Designing a minibinder against a DoxX family membrane protein

An arginine stands amid the largely hydrophobic side chains of a helical site on the target, a DoxX family membrane protein from Corynebacterium.

Target sequence: MSMQIPESVRLAAVLVPLAGVGALHFPPKTARVVDRLIPEFLPGPKRAWTVGSGVIEVGTAAALLMPRTRSAAATVAAVLLTALWVGNIKMAWDWRGKSPSKRAIAYGRLPLQIPLIAAARSLR

The binder has 64 residues and lays two helices against this site.

Starting design: MSEREAVLYLSSVELISVAALVEEALRPGDDPELVRRGVEALYAFIRLDQREMIEEVDEEEEED

This is the structural model for those sequences.
Amino acid sequence: MSMQIPESVRLAAVLVPLAGVGALHFPPKTARVVDRLIPEFLPGPKRAWTVGSGVIEVGTAAALLMPRTRSAAATVAAVLLTALWVGNIKMAWDWRGKSPSKRAIAYGRLPLQIPLIAAARSLR
Amino acid sequence: MSEREAVLYLSSVELISVAALVEEALRPGDDPELVRRGVEALYAFIRLDQREMIEEVDEEEEED
């Protein structure tokens, strides 16, 4: 699959969401949305996790732009996207009793995330 | 950016990237109608995803 897709397209597909999502971790209004996603079992203030993960995400996006660090950044991006995919599996389980349309998006996201994870791995 | 706009962005941005990957994966088959239909189906899914995610946020606010 990814071998036929140009590197520039694979790079943009990984880099753009990482930069955009990471950037939303810092303004107060959008950071509150991210705070709600931080698992309750993690110690310390949720805002610290929000800011820290935002730094990692933006930093990874920046490192993807630089050829010298791209391979290492792609590994970090693949780990982050895989963790998100696992989180979406949990969401699919939590939503199994919801309306058909909500179940359709929860279940449909799972296979759709695979090409994105593969794209990140291909940039290593 | 508002909280609602952030929810929409966070829910959809990766799926938009997936649509770009799918478009390029289908291009070598030289069937532009298949490419268009595949991309349109993904954007229909994205619109449904955005609608359902904002509906969930609204329902949680009503319960609080």

All structures and effects on binding described here are computed predictions, not laboratory measurements. Each mutant is made from the best design so far and compared with it, and mutations always refer to the binder.

1. Problem: What is the net effect of E56Y on binding? Solution: Essentially none is predicted, so the starting design stays. In the binder's second helix, Glu56 forms salt bridges with target Lys98 and Lys102. Tyrosine gives these up but still rests against target Trp95 and Lys98, suggesting that the bridges are dispensable.

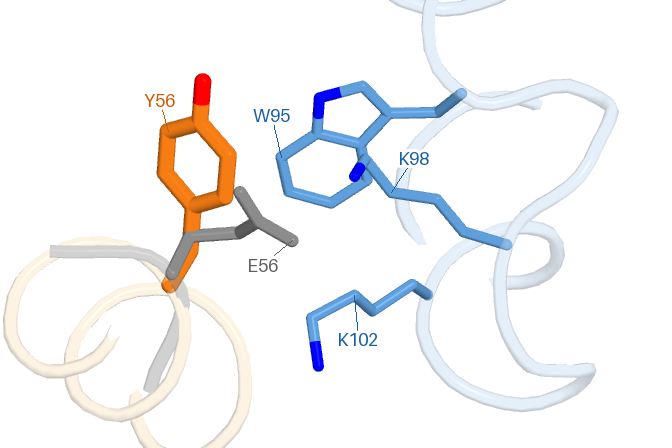
E56Y beside target Trp95, Lys98 and Lys102, with the old side chain gray, the new one orange and target residues blue. Here and below, any dashes link polar atoms that lie close in one sampled model; a bond that most other predictions lack is treated as absent in the text.

2. Problem: Suppose L21Q is introduced. What happens to binding? Solution: Predicted binding falls sharply, and the mutant is dropped. Leu21, in the binder's first helix, nestles among target Ile5, Arg10, Ala13, Pro115, Leu116 and Ala119. The mutant cannot be placed reliably, so its contacts are unknown, but a polar amide probably suits this mostly nonpolar pocket poorly.

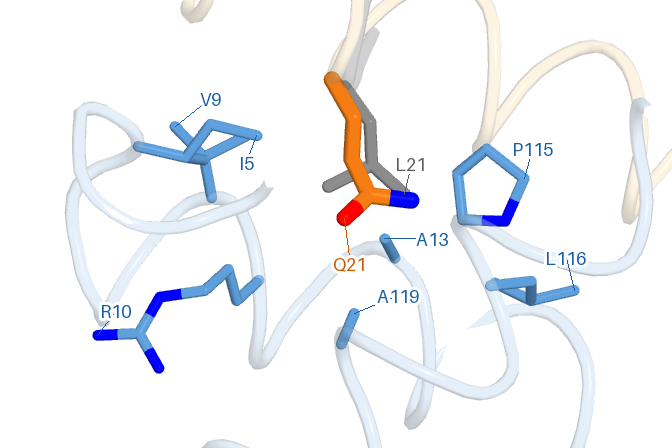
L21Q among target Ile5, Ala13, Pro115, Leu116 and Ala119.

3. Problem: M1V+E52L: keep or toss? Solution: Toss; modelled binding worsens. At the binder's N-terminus, valine retains Met1's contact with target Thr30 but loses Leu24. In the second helix, Leu52 preserves Glu52's packing but lacks its hydrogen bond to target Ser101 and salt bridge to Lys102. Binder Glu55 also loses its bridge to that lysine. Either mutation could be responsible.

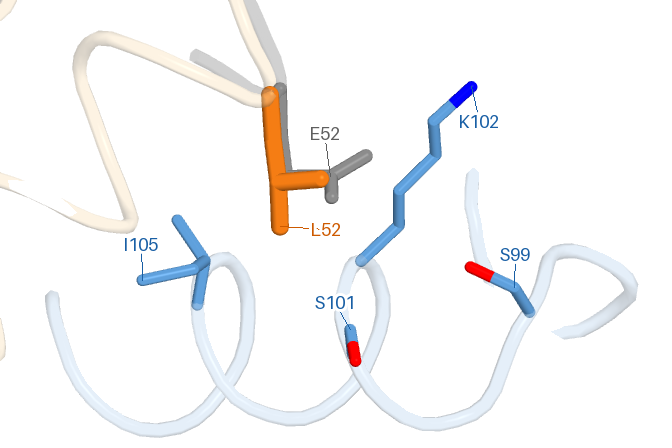
E52L with target Ser101, Lys102 and Ile105.

4. Problem: Is E55R a good or bad idea for binding? Solution: Neither, really; predicted binding holds steady, and Glu55 stays. This second-helix residue trades a salt bridge with target Lys102 for a glancing contact with Ser101. Other binder glutamates also pair with that lysine, which may explain why the charge reversal is tolerated.

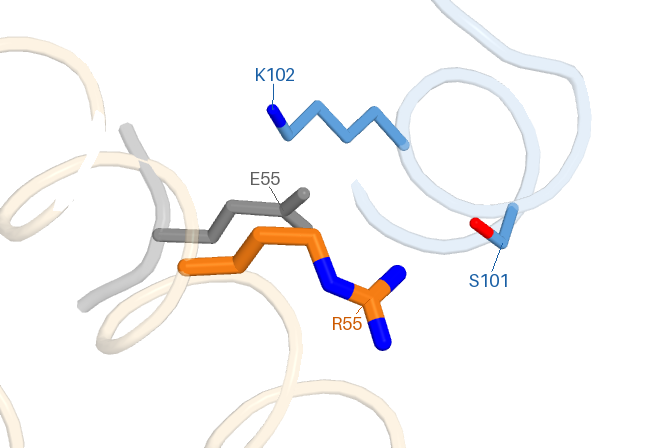
E55R with target Ser101 and Lys102.

5. Problem: Is binding preserved, improved or reduced following M1V alone? Solution: Reduced, in the prediction, so Met1 stays. The shorter, branched valine again touches target Thr30 but not Leu24, so methionine's reach seems useful. This mutation could account for the loss in mutant 3, leaving the effect of E52L unsettled.

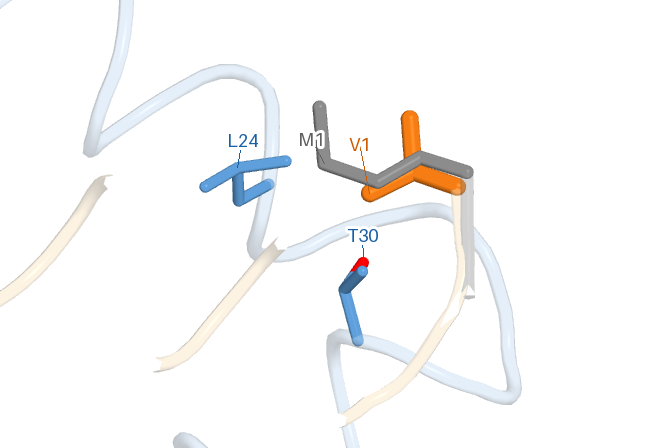
M1V with target Leu24 and Thr30.

6. Problem: Is S11N+E24D harmful or helpful to the complex? Solution: It is predicted to be very harmful and is discarded. Both positions lie in the binder's first helix. Asn11 retains serine's backbone hydrogen bond to target Arg109, and Asp24, like the glutamate, lies against target Ile5 and Val9. These contacts do not explain the loss or single out either mutation.

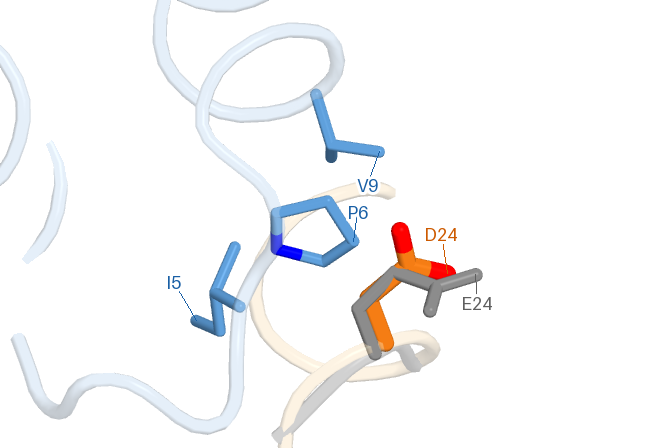
E24D with target Ile5, Pro6 and Val9.

7. Problem: What net effect does L48M have on binding? Solution: No appreciable change is computed, and Leu48 stays. Both side chains meet target Ile105 from the second helix, so either hydrophobic residue seems adequate. An added contact between binder Leu10 and target Val33 brings no evident benefit.

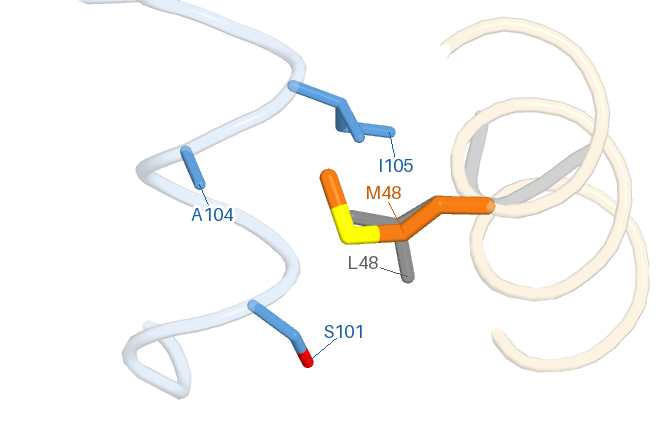
L48M with target Ser101, Ala104 and Ile105.

8. Problem: If F45W is introduced, what happens to binding? Solution: Predicted binding decreases greatly, so Phe45 stays. From the second helix, its ring lies across target Ile105, Gly108, Arg109 and Leu112. Tryptophan exchanges the Arg109 contact for target Ala104. Binder Glu14 gains a salt bridge to that arginine but leaves target Leu116, while binder Leu42 leaves target Leu112. The larger ring probably disturbs the fit of both helices.

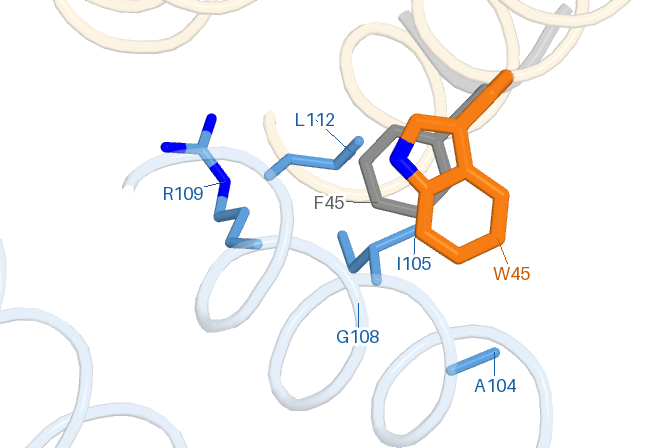
F45W with target Ala104, Ile105, Gly108, Arg109 and Leu112.

9. Problem: L10I: keep or toss? Solution: Keep; predicted binding improves, making this the best design so far. Leucine and isoleucine both touch target Val21 and Leu24 from the first helix, so the contacts alone do not explain the gain. Isoleucine's different branching may fit this hydrophobic patch more snugly.

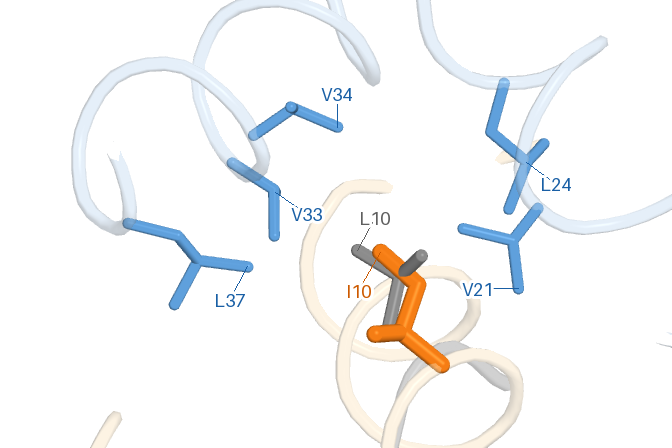
L10I with target Val21, Leu24, Val33 and Val34.

10. Problem: Is I10T+E14D a good or bad idea? Solution: A bad idea; modelled binding drops, and the L10I design stands. In the first helix, the smaller, polar Thr10 only grazes target Val21 and Leu24. Binder Glu14, which in the L10I design hydrogen-bonds to target Gln113 and leans on Leu116, becomes an aspartate with only faint contacts. Binder Met53 also loses a contact with target Met91. Looser packing at either mutated position could be the cause.

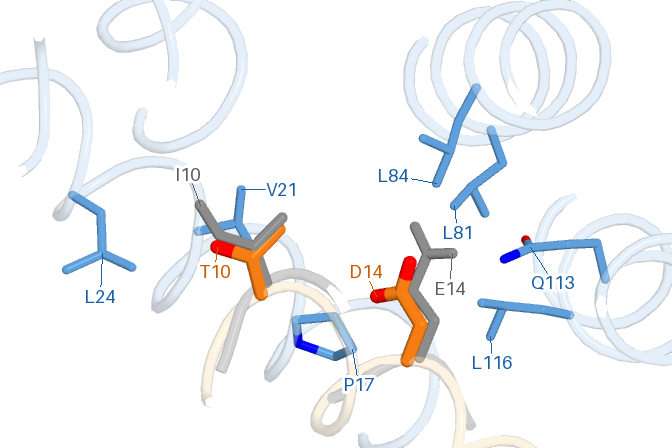
I10T+E14D with target Val21, Leu24, Gln113 and Leu116.

11. Problem: Does M1V+V13W preserve, improve or reduce binding? Solution: It greatly reduces predicted binding and is set aside. Binder Val1 again misses target Leu24. In the first helix, Val13 touches only target Pro17, whereas tryptophan extends to Gly20 and Val21, both of which binder Tyr9 loses. Binder Met53 also trades target Met91 for Ile105. Tryptophan may crowd out its neighbour, although its share of the loss is not isolated.

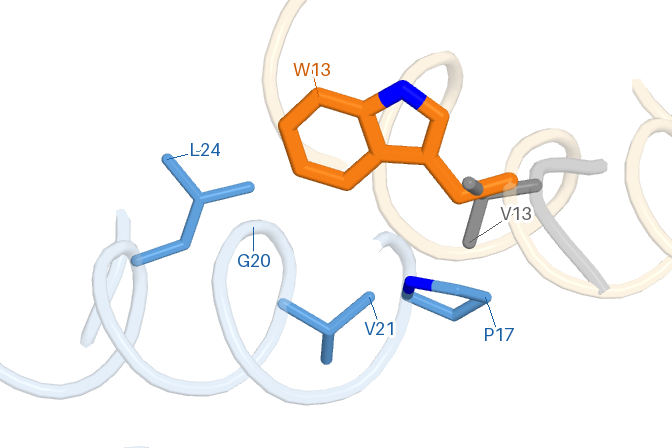
V13W with target Pro17, Gly20, Val21 and Leu24.

12. Problem: Does M1H+E52W harm or help the complex? Solution: It does severe harm in the prediction and is rejected. Binder His1 has no lasting hold on the target, forfeiting methionine's contacts with Leu24 and Thr30. Binder Trp52 still lies against target Ser101, Lys102 and Ile105, but without glutamate's hydrogen bond and salt bridge. Both losses may contribute.

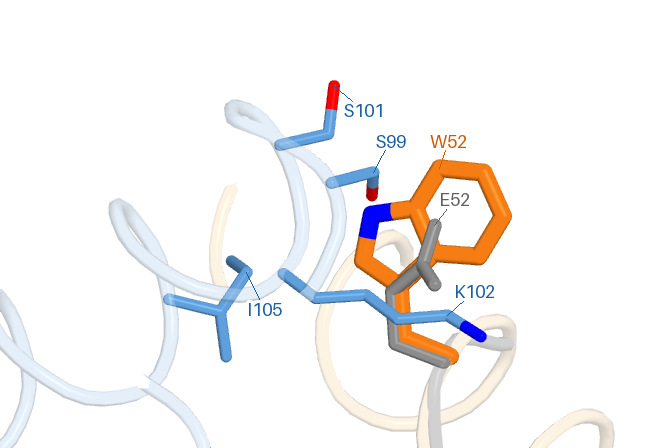
E52W with target Ser101, Lys102 and Ile105.

13. Problem: What is the net effect of V18T? Solution: Computed binding is about the same, so Val18 stays. Threonine keeps this first-helix contact with target Leu112, hydrogen-bonds to its backbone and also reaches target Pro115. The new bond may just repay the cost of taking a hydroxyl out of water.

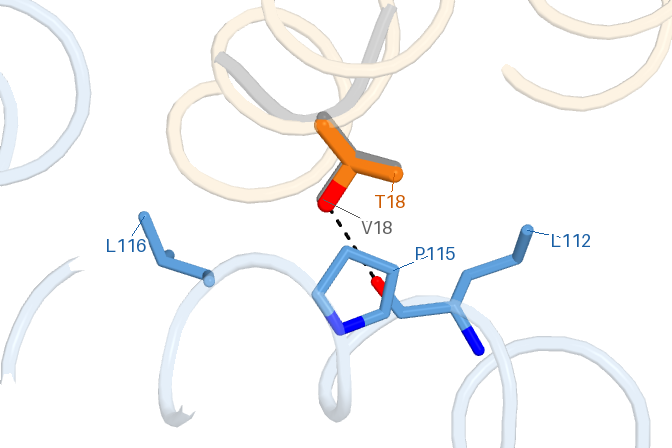
V18T with target Leu112, Pro115 and Leu116.

14. Problem: What happens to binding with E3D+V7E? Solution: It is expected to fall steeply, and neither first-helix mutation is kept. Binder Glu3 forms salt bridges with target Arg32 and Arg36 and touches Lys29 and Val33; the shorter aspartate retains only Arg32. Binder Glu7 picks up target Arg36 but puts a charge beside Val33, where valine offered a nonpolar partner. Binder Ser11 gains a hydrogen bond to target Arg109, while binder Ile10 and Met53 lose target Val21 and Met91, respectively. The new polar contacts apparently cannot offset the lost packing.

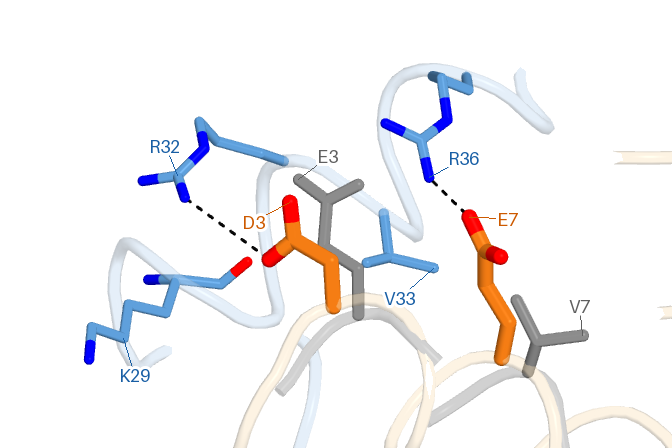
E3D+V7E with target Lys29, Arg32, Val33 and Arg36.

15. Problem: E56Y, now on the L10I design: keep or toss? Solution: Either would do; predicted binding is essentially unaffected, and Glu56 stays. Tyrosine keeps only target Trp95, losing the bridges to Lys98 and Lys102, and binder Met53 parts from target Met91. As in mutant 1, the bridges appear expendable.

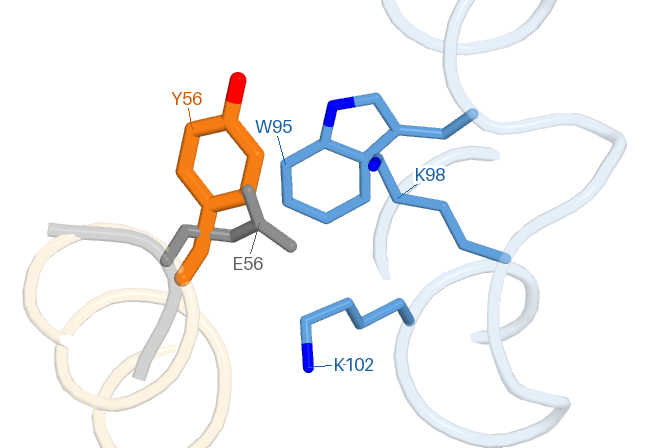
E56Y with target Trp95, Lys98 and Lys102.

16. Problem: Is E14P+D49N a good or bad idea? Solution: A good idea; predicted affinity rises, and this becomes the best design so far. Binder Pro14 gives up glutamate's hydrogen bond to target Gln113 and only brushes Pro17 and Leu116. In the second helix, Asn49 stays against target Ile105 and replaces aspartate's salt bridge to Arg109 with a hydrogen bond. Binder Ala6 gains a contact with target Val33. Proline usually strains a helix, but shedding charge near a hydrophobic surface may outweigh that. Neither mutation can be credited alone.

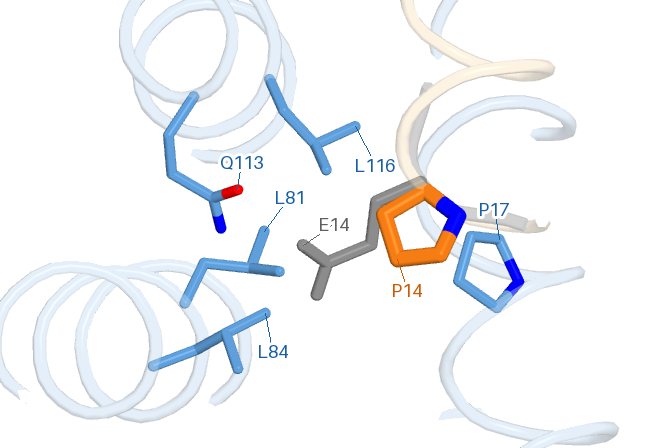
E14P with target Pro17, Gln113 and Leu116.

The best design overall carries L10I+E14P+D49N. It is predicted to bind far better than the starting design, and its interface is modelled with confidence.

Final design: MSEREAVLYISSVPLISVAALVEEALRPGDDPELVRRGVEALYAFIRLNQREMIEEVDEEEEED

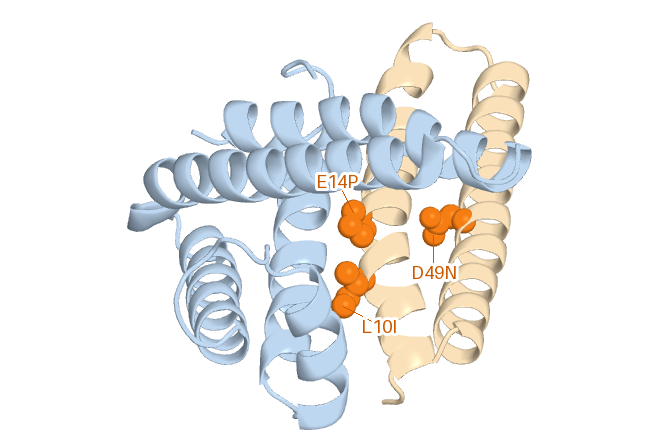
The whole final complex, with the target pale blue, the binder pale orange and the side chains that differ from the start as orange spheres.

The predictions favor closely fitted hydrophobic side chains at the core of this interface: binder Leu21 in the pocket around target Ala13 and Leu116, binder Phe45 across target Gly108 and Arg109, and binder Ile10 and Met1 against target Leu24. They also favor the uncharged combination of Pro14 and Asn49 over the two acids it replaces.

With less certainty, because the mutations come in pairs, they support keeping the binder's Glu3 and Glu52 near the target's basic residues, its compact Val7 and Val13, and its Ser11 and Glu24. Binder positions 18, 48, 55 and 56 tolerate the replacements tried. The changes to avoid are a polar residue at 21, a shorter one at 1, a larger ring at 45 and probably extra bulk at 13. On this target, a new salt bridge appears to be a poor trade for existing packing.